Biochemist: The target is D,D-heptose 1,7-bisphosphate phosphatase from Paenibacillus.

Target sequence: MKAFILDRDGVINKGGNINRKSEFQLLPGVTEAIKALNDMGFGVFVASNQGGVGLGFMTKSALRSINGYMVTLIREEGGDIVEARYCTHKPHAGCSCRKPKPGMLLELIKKYDIDRKASFMVGDRDTDIMAGRSAGVHTVFIGDNVPSGIDPDYVFSGLLEAVNGLRDRSIIHA

Starting minibinder: QPKIVFYDDDDEEERAFYKRLRKKVRDLVRQGFSRKEIFRILRQDPATAPLSKELLRSFLKMFYANLENHGLDDDFDDDDD

Computed backbone of the complex, before any changes:
């Protein structure tokens, strides 16, 4: 399977520290982008650090509710998310799953037999690029200013811009 | 049904500790203490002094980010959002 693995905050939704469903707001063009990826035969996944759960700012129940709302919004526009993975450990817990470690990405790759050479990690932080590189997938940075010390394969201003740009360059296709 | 996987240690007592810490920090903010003063207070309190500086900084960073988003009087230990 070819795949796009997405960070959530700053890629799918506006901002971070989203603790309840009412705070969740899609970024412009996200549903169109995910549908386009699905139509090209990509499975779309989420891999997100949610350390607020481990630090007592949010429950797993609230995070599940936010995830359900996100998937509902995407499905209403004809797209789909195959699976979402959340690291809920507090920061500095020494776990293997919190980005920049590749644990969540590697488990998705194994479970879905993801073709690393045809697949992408998309994020707006250095930790996303580092996790993607460690997992052996292509890396897409979302934002205007690439942090020092990383070298993403591609840089775009948003998810829809990334999908359109990669398609226009014949890097992804139907 | 959307598929979801959580990675955690299922440590309810630790999460309860951090919920109490959040409420304590909220009370200190209401009393007029600055973030720097609160960091010092928590470093000296026997209940929180064992926390590493890095973890305490991460906790306070998240506390103040949530304060900016929701205000001081919002209770984050509610499961009904």
């Amino acid at each position: 399977m070819k795949a796009f693995i997405l960070d959530r905050d700053g890629v799918i939704n506006k901002g971070g520290n989203i603790n309840r469903k009412s705070e969740f707001q899609l970024l412009p063009g996200v549903t169109e982008a995910i549908k386009a990826l699905n139509d090209m035969g990509f499975g779309v996944f989420v891999a997100s650090n949610q350390g607020g759960v481990g630090l007592g700012f949010m429950t797993k129940s609230a995070l599940r509710s936010i995830n359900g709302y996100m998937v509902t919004l995407i499905r209403e526009e004809g797209g789909d998310i195959v699976e979402a993975r959340y690291c809920t450990h507090k920061p500095h817990a020494g776990c293997s799953c919190r980005k920049p470690k590749p644990g969540m990405l590697l488990e998705l790759i194994k479970k879905y037999d993801i073709d690393r050479k045809a697949s992408f990690m998309v994020g707006d932080r250095d930790t996303d690029i580092m996790a993607g590189r460690s997992a052996g997938v292509h890396t897409v940075f979302i934002g205007d200013n690439v942090p020092s010390g990383i070298d993403p394969d591609y840089v775009f201003s948003g998810l829809l811009e990334a999908v359109n740009g990669l398609r226009d360059r014949s890097i992804i296709h139907a | 049904q959307p598929k979801i996987v959580f990675y955690d240690d299922d440590d309810e007592e630790e999460r309860a500790f951090y919920k109490r810490l959040r409420k304590k920090v909220r009370d200190l903010v209401r009393q007029g203490f600055s973030r720097k003063e609160i960091f010092r207070i928590l470093r000296q309190d026997p209940a929180t002094a064992p926390l590493s500086k890095e973890l305490l900084r991460s906790f306070l960073k998240m506390f103040y980010a949530n304060l900016e988003n929701h205000g001081l009087d919002d209770d984050f230990d509610d499961d009904d959002d």

All structures and effects of edits here are computed, not measured.

What is the expected outcome of Y7Q with R22K?

Structural biologist: Binding is likely impaired, so the starting design remains the parent. Binder Gln7 still pairs with the target's strand but loses Tyr7's hydrogen bond to target Glu107 and its packing against Cys87, Met104 and Glu107. Binder Lys22 preserves Arg22's contacts, so I suspect the missing ring, though neither edit is isolated.

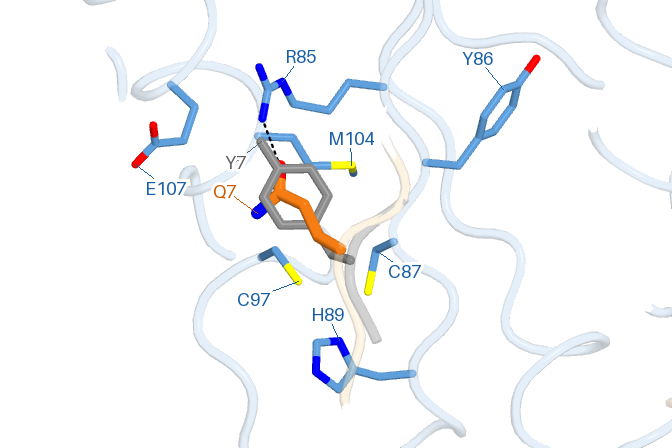
Y7Q near target Arg85, Met104 and Glu107, with the old side chain gray, the new one orange and target residues blue. Dashes in these pictures mark polar contacts in a single prediction; the discussion ignores those that don't recur across predictions.

Biochemist: Do S58R and F76Y weaken or strengthen the grip?

Structural biologist: They weaken the predicted grip, and the parent stays. In the binder's third helix, Arg58 loses serine's hydrogen bond to target His92 and brings positive charge near target Arg98. Binder Tyr76 settles against target Arg20. The lost bond and repulsion may outweigh that gain.

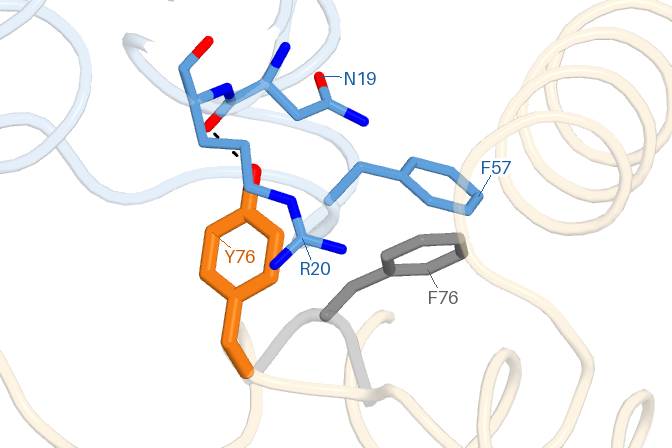
F76Y beside target Asn19, Arg20 and Phe57.

Biochemist: What should we expect from F6L with H70K?

Structural biologist: Probably improved binding, and this mutant becomes the parent. Binder Leu6 touches target Lys60, Leu63, Arg64 and Tyr86, just as phenylalanine does. In the binder's third helix, Lys70 replaces histidine's hydrogen bond to target Glu23 with a salt bridge and reaches the backbone of target Asn17. Charge pairing is a plausible reason, but either edit could contribute.

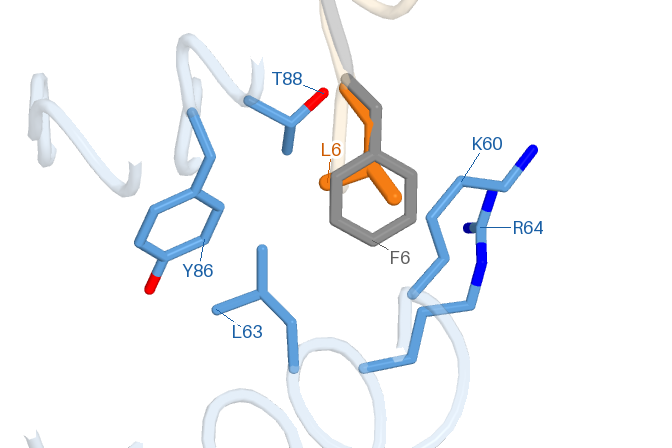
F6L among target Lys60, Leu63, Arg64 and Tyr86.

Biochemist: How do Y7I and F63A alter recognition of the target?

Structural biologist: Predicted recognition worsens greatly, so neither is kept. Binder Ile7 retains the backbone pairing but cannot make tyrosine's hydrogen bonds to target Arg85 and Glu107, and no longer reaches Met104. Binder Ala63 still touches target Phe57, with much less surface to offer. Binder Lys70 also loses its bond to target Asn17, so the damage may be shared.

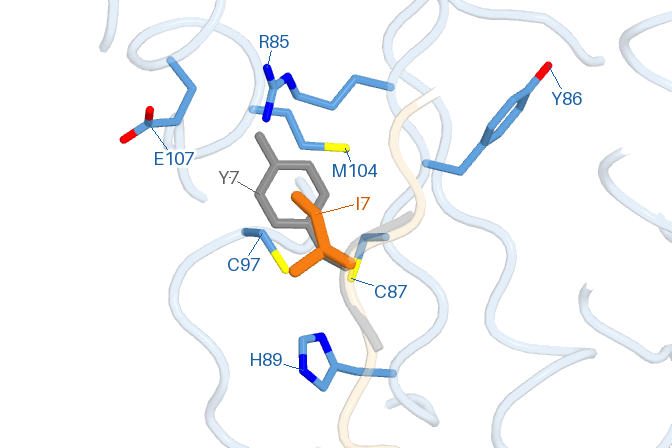
Y7I near target Arg85, His89, Met104 and Glu107.

Biochemist: Were the binder to carry K3R, how would it fare?

Structural biologist: Likely on par with the parent, which stays. Just before the binder's strand, Arg3 keeps the contact with target Glu83 and the backbone bond to Ala84. An added hydrogen bond to target Tyr112 brings no evident benefit.

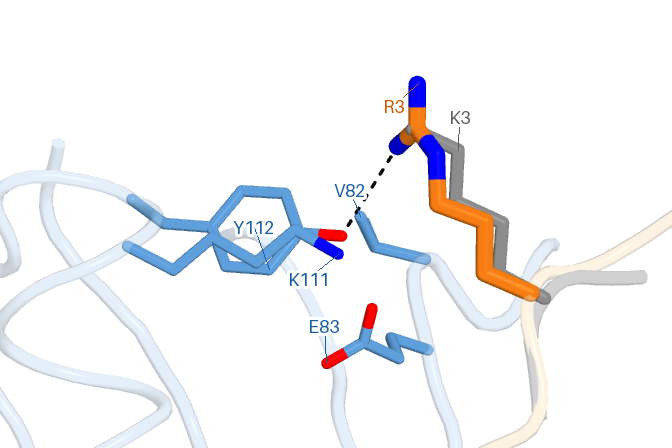
K3R beside target Glu83 and Tyr112.

Biochemist: If Y7T and D79M were the only differences from the parent, would binding remain the same?

Structural biologist: No, it is predicted to fall sharply, and both are dropped. Binder Thr7 finds hydrogen bonds to target His89 and the Thr88 backbone, but loses Arg85, Met104 and Glu107. In the binder's tail, Met79 gains contact with target Arg20. Every replacement of Tyr7 so far gives up target Met104 and Glu107, suggesting that its reach matters.

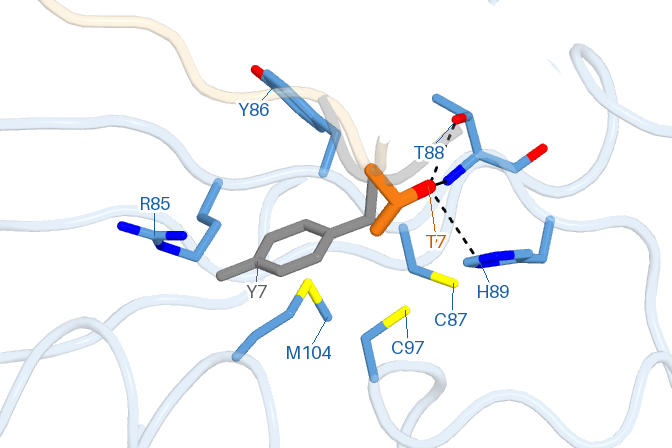
Y7T among target Arg85, Thr88, His89 and Met104.

Biochemist: Give me the expected outcome of K3N with L55Q.

Structural biologist: Binding is likely impaired, so the parent stands. Binder Asn3 holds the backbone bond to target Ala84 but slips off Glu83. In the binder's third helix, Leu55 rests against target Lys90, whereas Gln55 hardly reaches it. Either loss could matter.

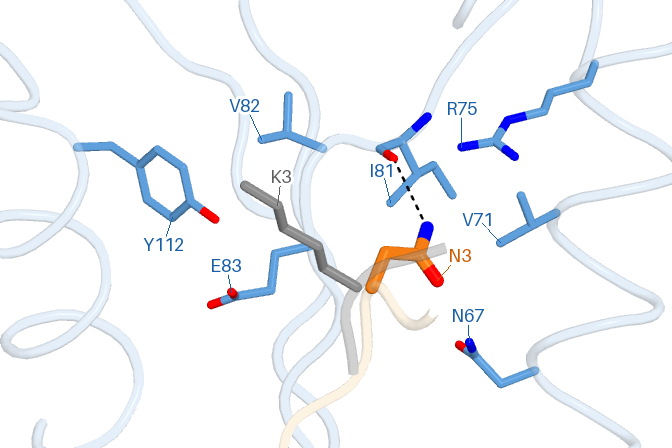
K3N, from the double mutant, near target Val82, Glu83 and Tyr112.

Biochemist: Does K3N alone weaken or strengthen the grip?

Structural biologist: Neither, the modelled grip is essentially unchanged, and the parent keeps Lys3. Here Asn3 maintains the contacts with target Glu83 and Ala84. That points to L55Q as the liability in the previous pair, perhaps because a polar amide is a poor partner for the hydrocarbon stretch of target Lys90.

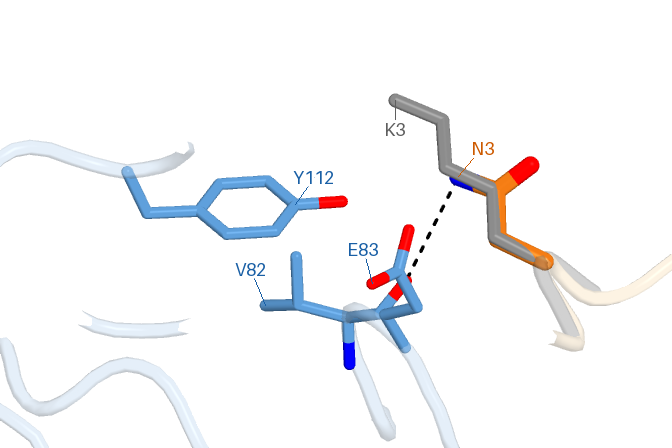
K3N alone beside target Val82, Glu83 and Tyr112.

Biochemist: What is the expected outcome of D9P with F59N?

Structural biologist: Probably much diminished binding, so neither carries forward. Binder Pro9 loses aspartate's hydrogen bond to target His89 and may constrain the loop after the strand. Binder Phe59 covers target Leu55 and Phe57, while the small, polar Asn59 touches only Phe57. Both changes look costly, and I cannot separate them.

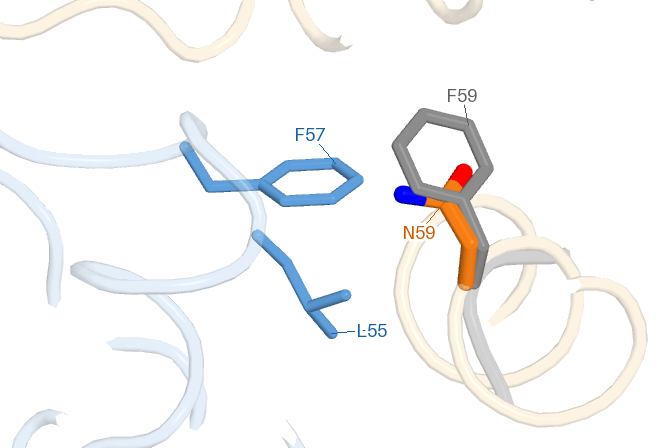
F59N beside target Leu55 and Phe57.

Biochemist: How does Y18R alter recognition?

Structural biologist: Predicted recognition becomes far worse, and the parent stays. Tyr18, in the binder's first helix, lies against target Leu55 and Lys90. The mutant cannot be placed reliably, so its contacts are unknown. A positive charge between a leucine and a lysine could be unfavorable, but that is inference from the parent's structure.

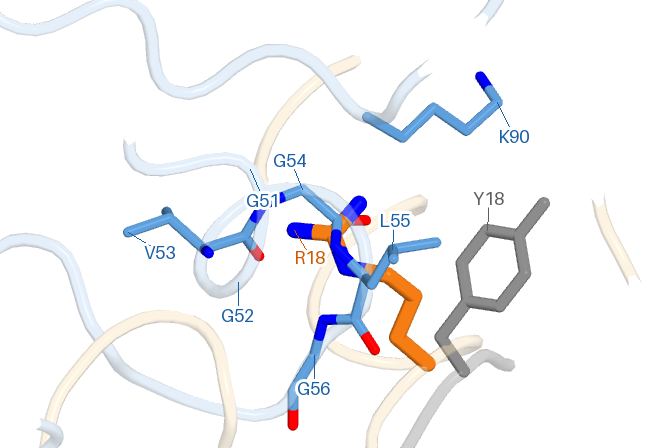
Y18R laid onto the parent's pose, near target Leu55, Gly56 and Lys90.

Biochemist: How would a binder carrying L6Q and K70R fare?

Structural biologist: Likely worse than the parent, so both are discarded. Binder Gln6 bonds to the backbone of target Lys60 but gives up packing against Arg64 and Tyr86. Binder Arg70 keeps the salt bridge to target Glu23 while approaching the like-charged Arg20. Lost packing, repulsion or both may be responsible.

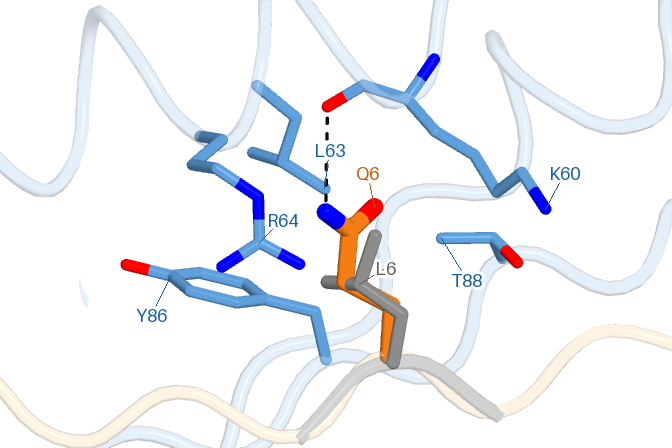
L6Q among target Lys60, Leu63, Arg64 and Tyr86.

Biochemist: With D77E as the only difference, would binding remain the same?

Structural biologist: Yes, it is predicted to stay about the same, and the edit is not kept. Binder Asp77 only grazes target Arg20 and Phe57. Glu77 hydrogen-bonds to Arg20 through its backbone, so the longer side chain itself seems to add little.

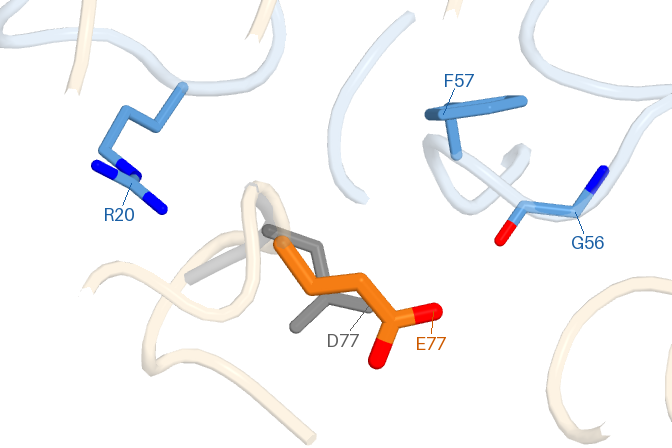
D77E near target Arg20 and Phe57.

Biochemist: Tell me how L55V is expected to compare with the parent.

Structural biologist: Likely comparable, so the parent stays. Binder Val55 still leans on target Lys90, as leucine does. Set beside glutamine, this suggests that a nonpolar side chain matters more here than its exact size.

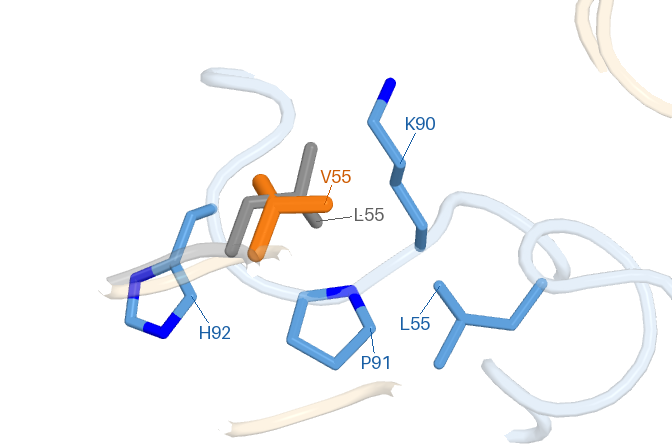
Binder L55V near target Lys90, Pro91 and His92.

Biochemist: Does D74Y weaken or strengthen the grip?

Structural biologist: It strengthens the predicted grip, making this mutant the parent. In the loop after the binder's third helix, Asp74 forms a salt bridge with target Arg20 but sits near the negative Glu23. Tyr74 lies against both and hydrogen-bonds to both, and binder Asp75 gains a backbone bond to Arg20. A neutral, polar ring seems to suit this mixed-charge patch better than an acid.

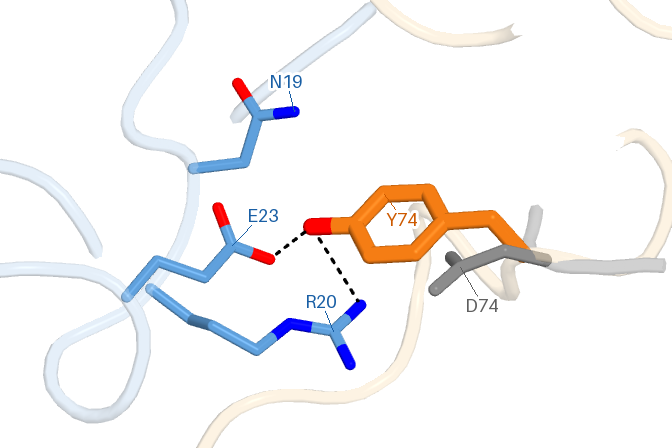
D74Y beside target Asn19, Arg20 and Glu23.

Biochemist: What do you expect from R15W with K70Y?

Structural biologist: Probably much weaker binding, so neither is adopted. In the binder's first helix, Trp15 gains contact with target Val53, Gly56 and Thr59, where arginine hardly engages. However, binder Tyr70 trades the salt bridge to target Glu23 for a hydrogen bond and loses Asn17, while binder Tyr74 loses Glu23 altogether. Disrupting that patch may explain the drop, though tryptophan could also contribute.

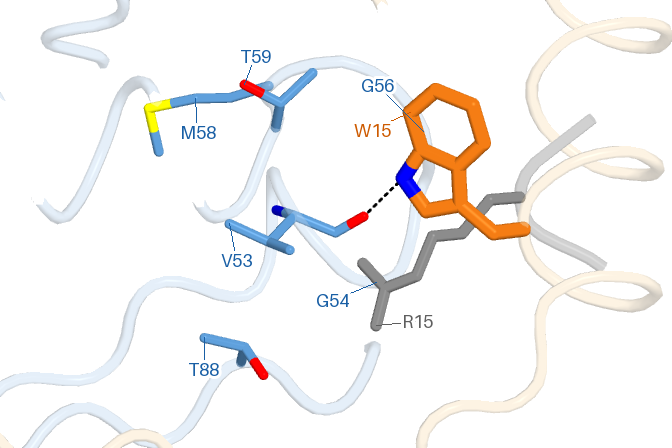
R15W near target Val53, Gly56 and Thr59.

Biochemist: How does F76Y alone alter recognition?

Structural biologist: Predicted recognition is essentially unchanged, and the parent keeps Phe76. Either ring rests on target Phe57, and the hydroxyl adds no bond to the target. This casts suspicion on S58R in the earlier pair, although the parent has changed since.

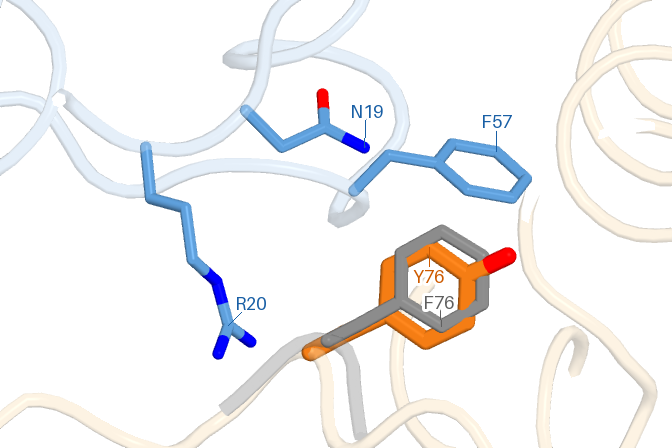
F76Y alone near target Asn19, Arg20 and Phe57.

Biochemist: Were the binder to carry Y18L, how would it fare?

Structural biologist: Likely on par with the parent, which is retained. Binder Leu18 loses contact with target Lys90 but stays against target Leu55. Given the arginine result, covering that leucine with an uncharged side chain seems more important than having a ring.

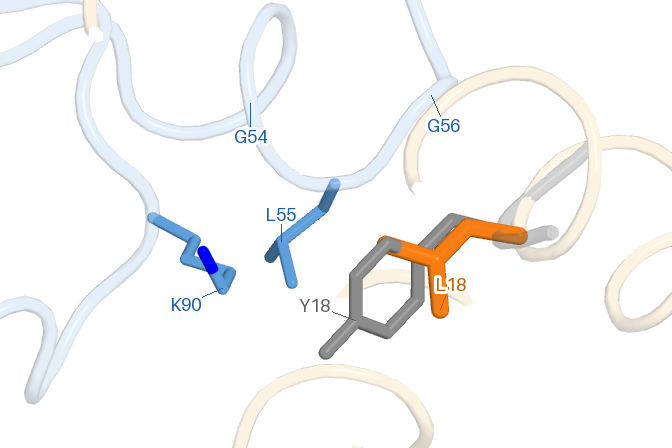
Y18L beside target Leu55 and Lys90.

Biochemist: Which design is best overall?

Structural biologist: The one carrying F6L, H70K and D74Y. It is predicted to bind far better than the start, with a confidently modelled interface.

Final sequence: QPKIVLYDDDDEEERAFYKRLRKKVRDLVRQGFSRKEIFRILRQDPATAPLSKELLRSFLKMFYANLENKGLDYDFDDDDD

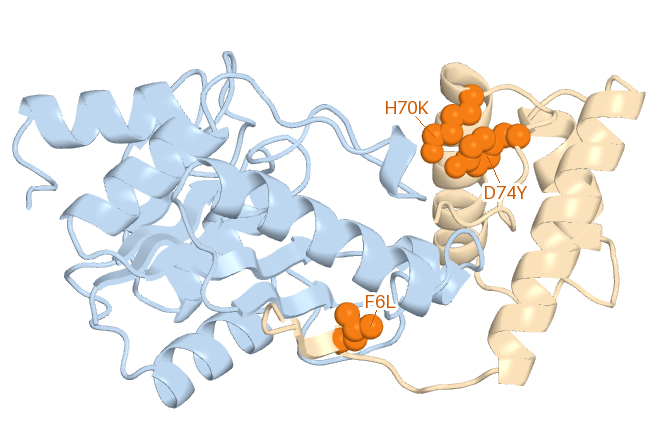
The final complex, with the target pale blue, the binder pale orange and the side chains changed by F6L, H70K and D74Y as orange spheres.

Biochemist: What does this target want from a binder?

Structural biologist: The predictions favor a binder strand paired with the target's backbone from Ala84 to Thr88. Position 6 suits a hydrophobic side chain such as leucine, and position 7 suits tyrosine, which reaches target Arg85, Met104 and Glu107. Position 3, bonded through its backbone, is more tolerant.

They also favor hydrophobic cover for target Leu55 and Phe57, from tyrosine or leucine at binder position 18 and phenylalanines at 59 and 63, with leucine or valine at binder position 55 against target Lys90. Around target Arg20 and Glu23, the preferred combination is binder Lys70 and Tyr74.

The changes to avoid are shrinking binder Tyr7, putting polar or charged groups on those hydrophobic contacts, and crowding target Arg20 or Arg98 with positive charge. Much of this rests on paired edits, so the firmest predicted lessons are to keep arginine out of position 18 and to prefer tyrosine over aspartate at 74.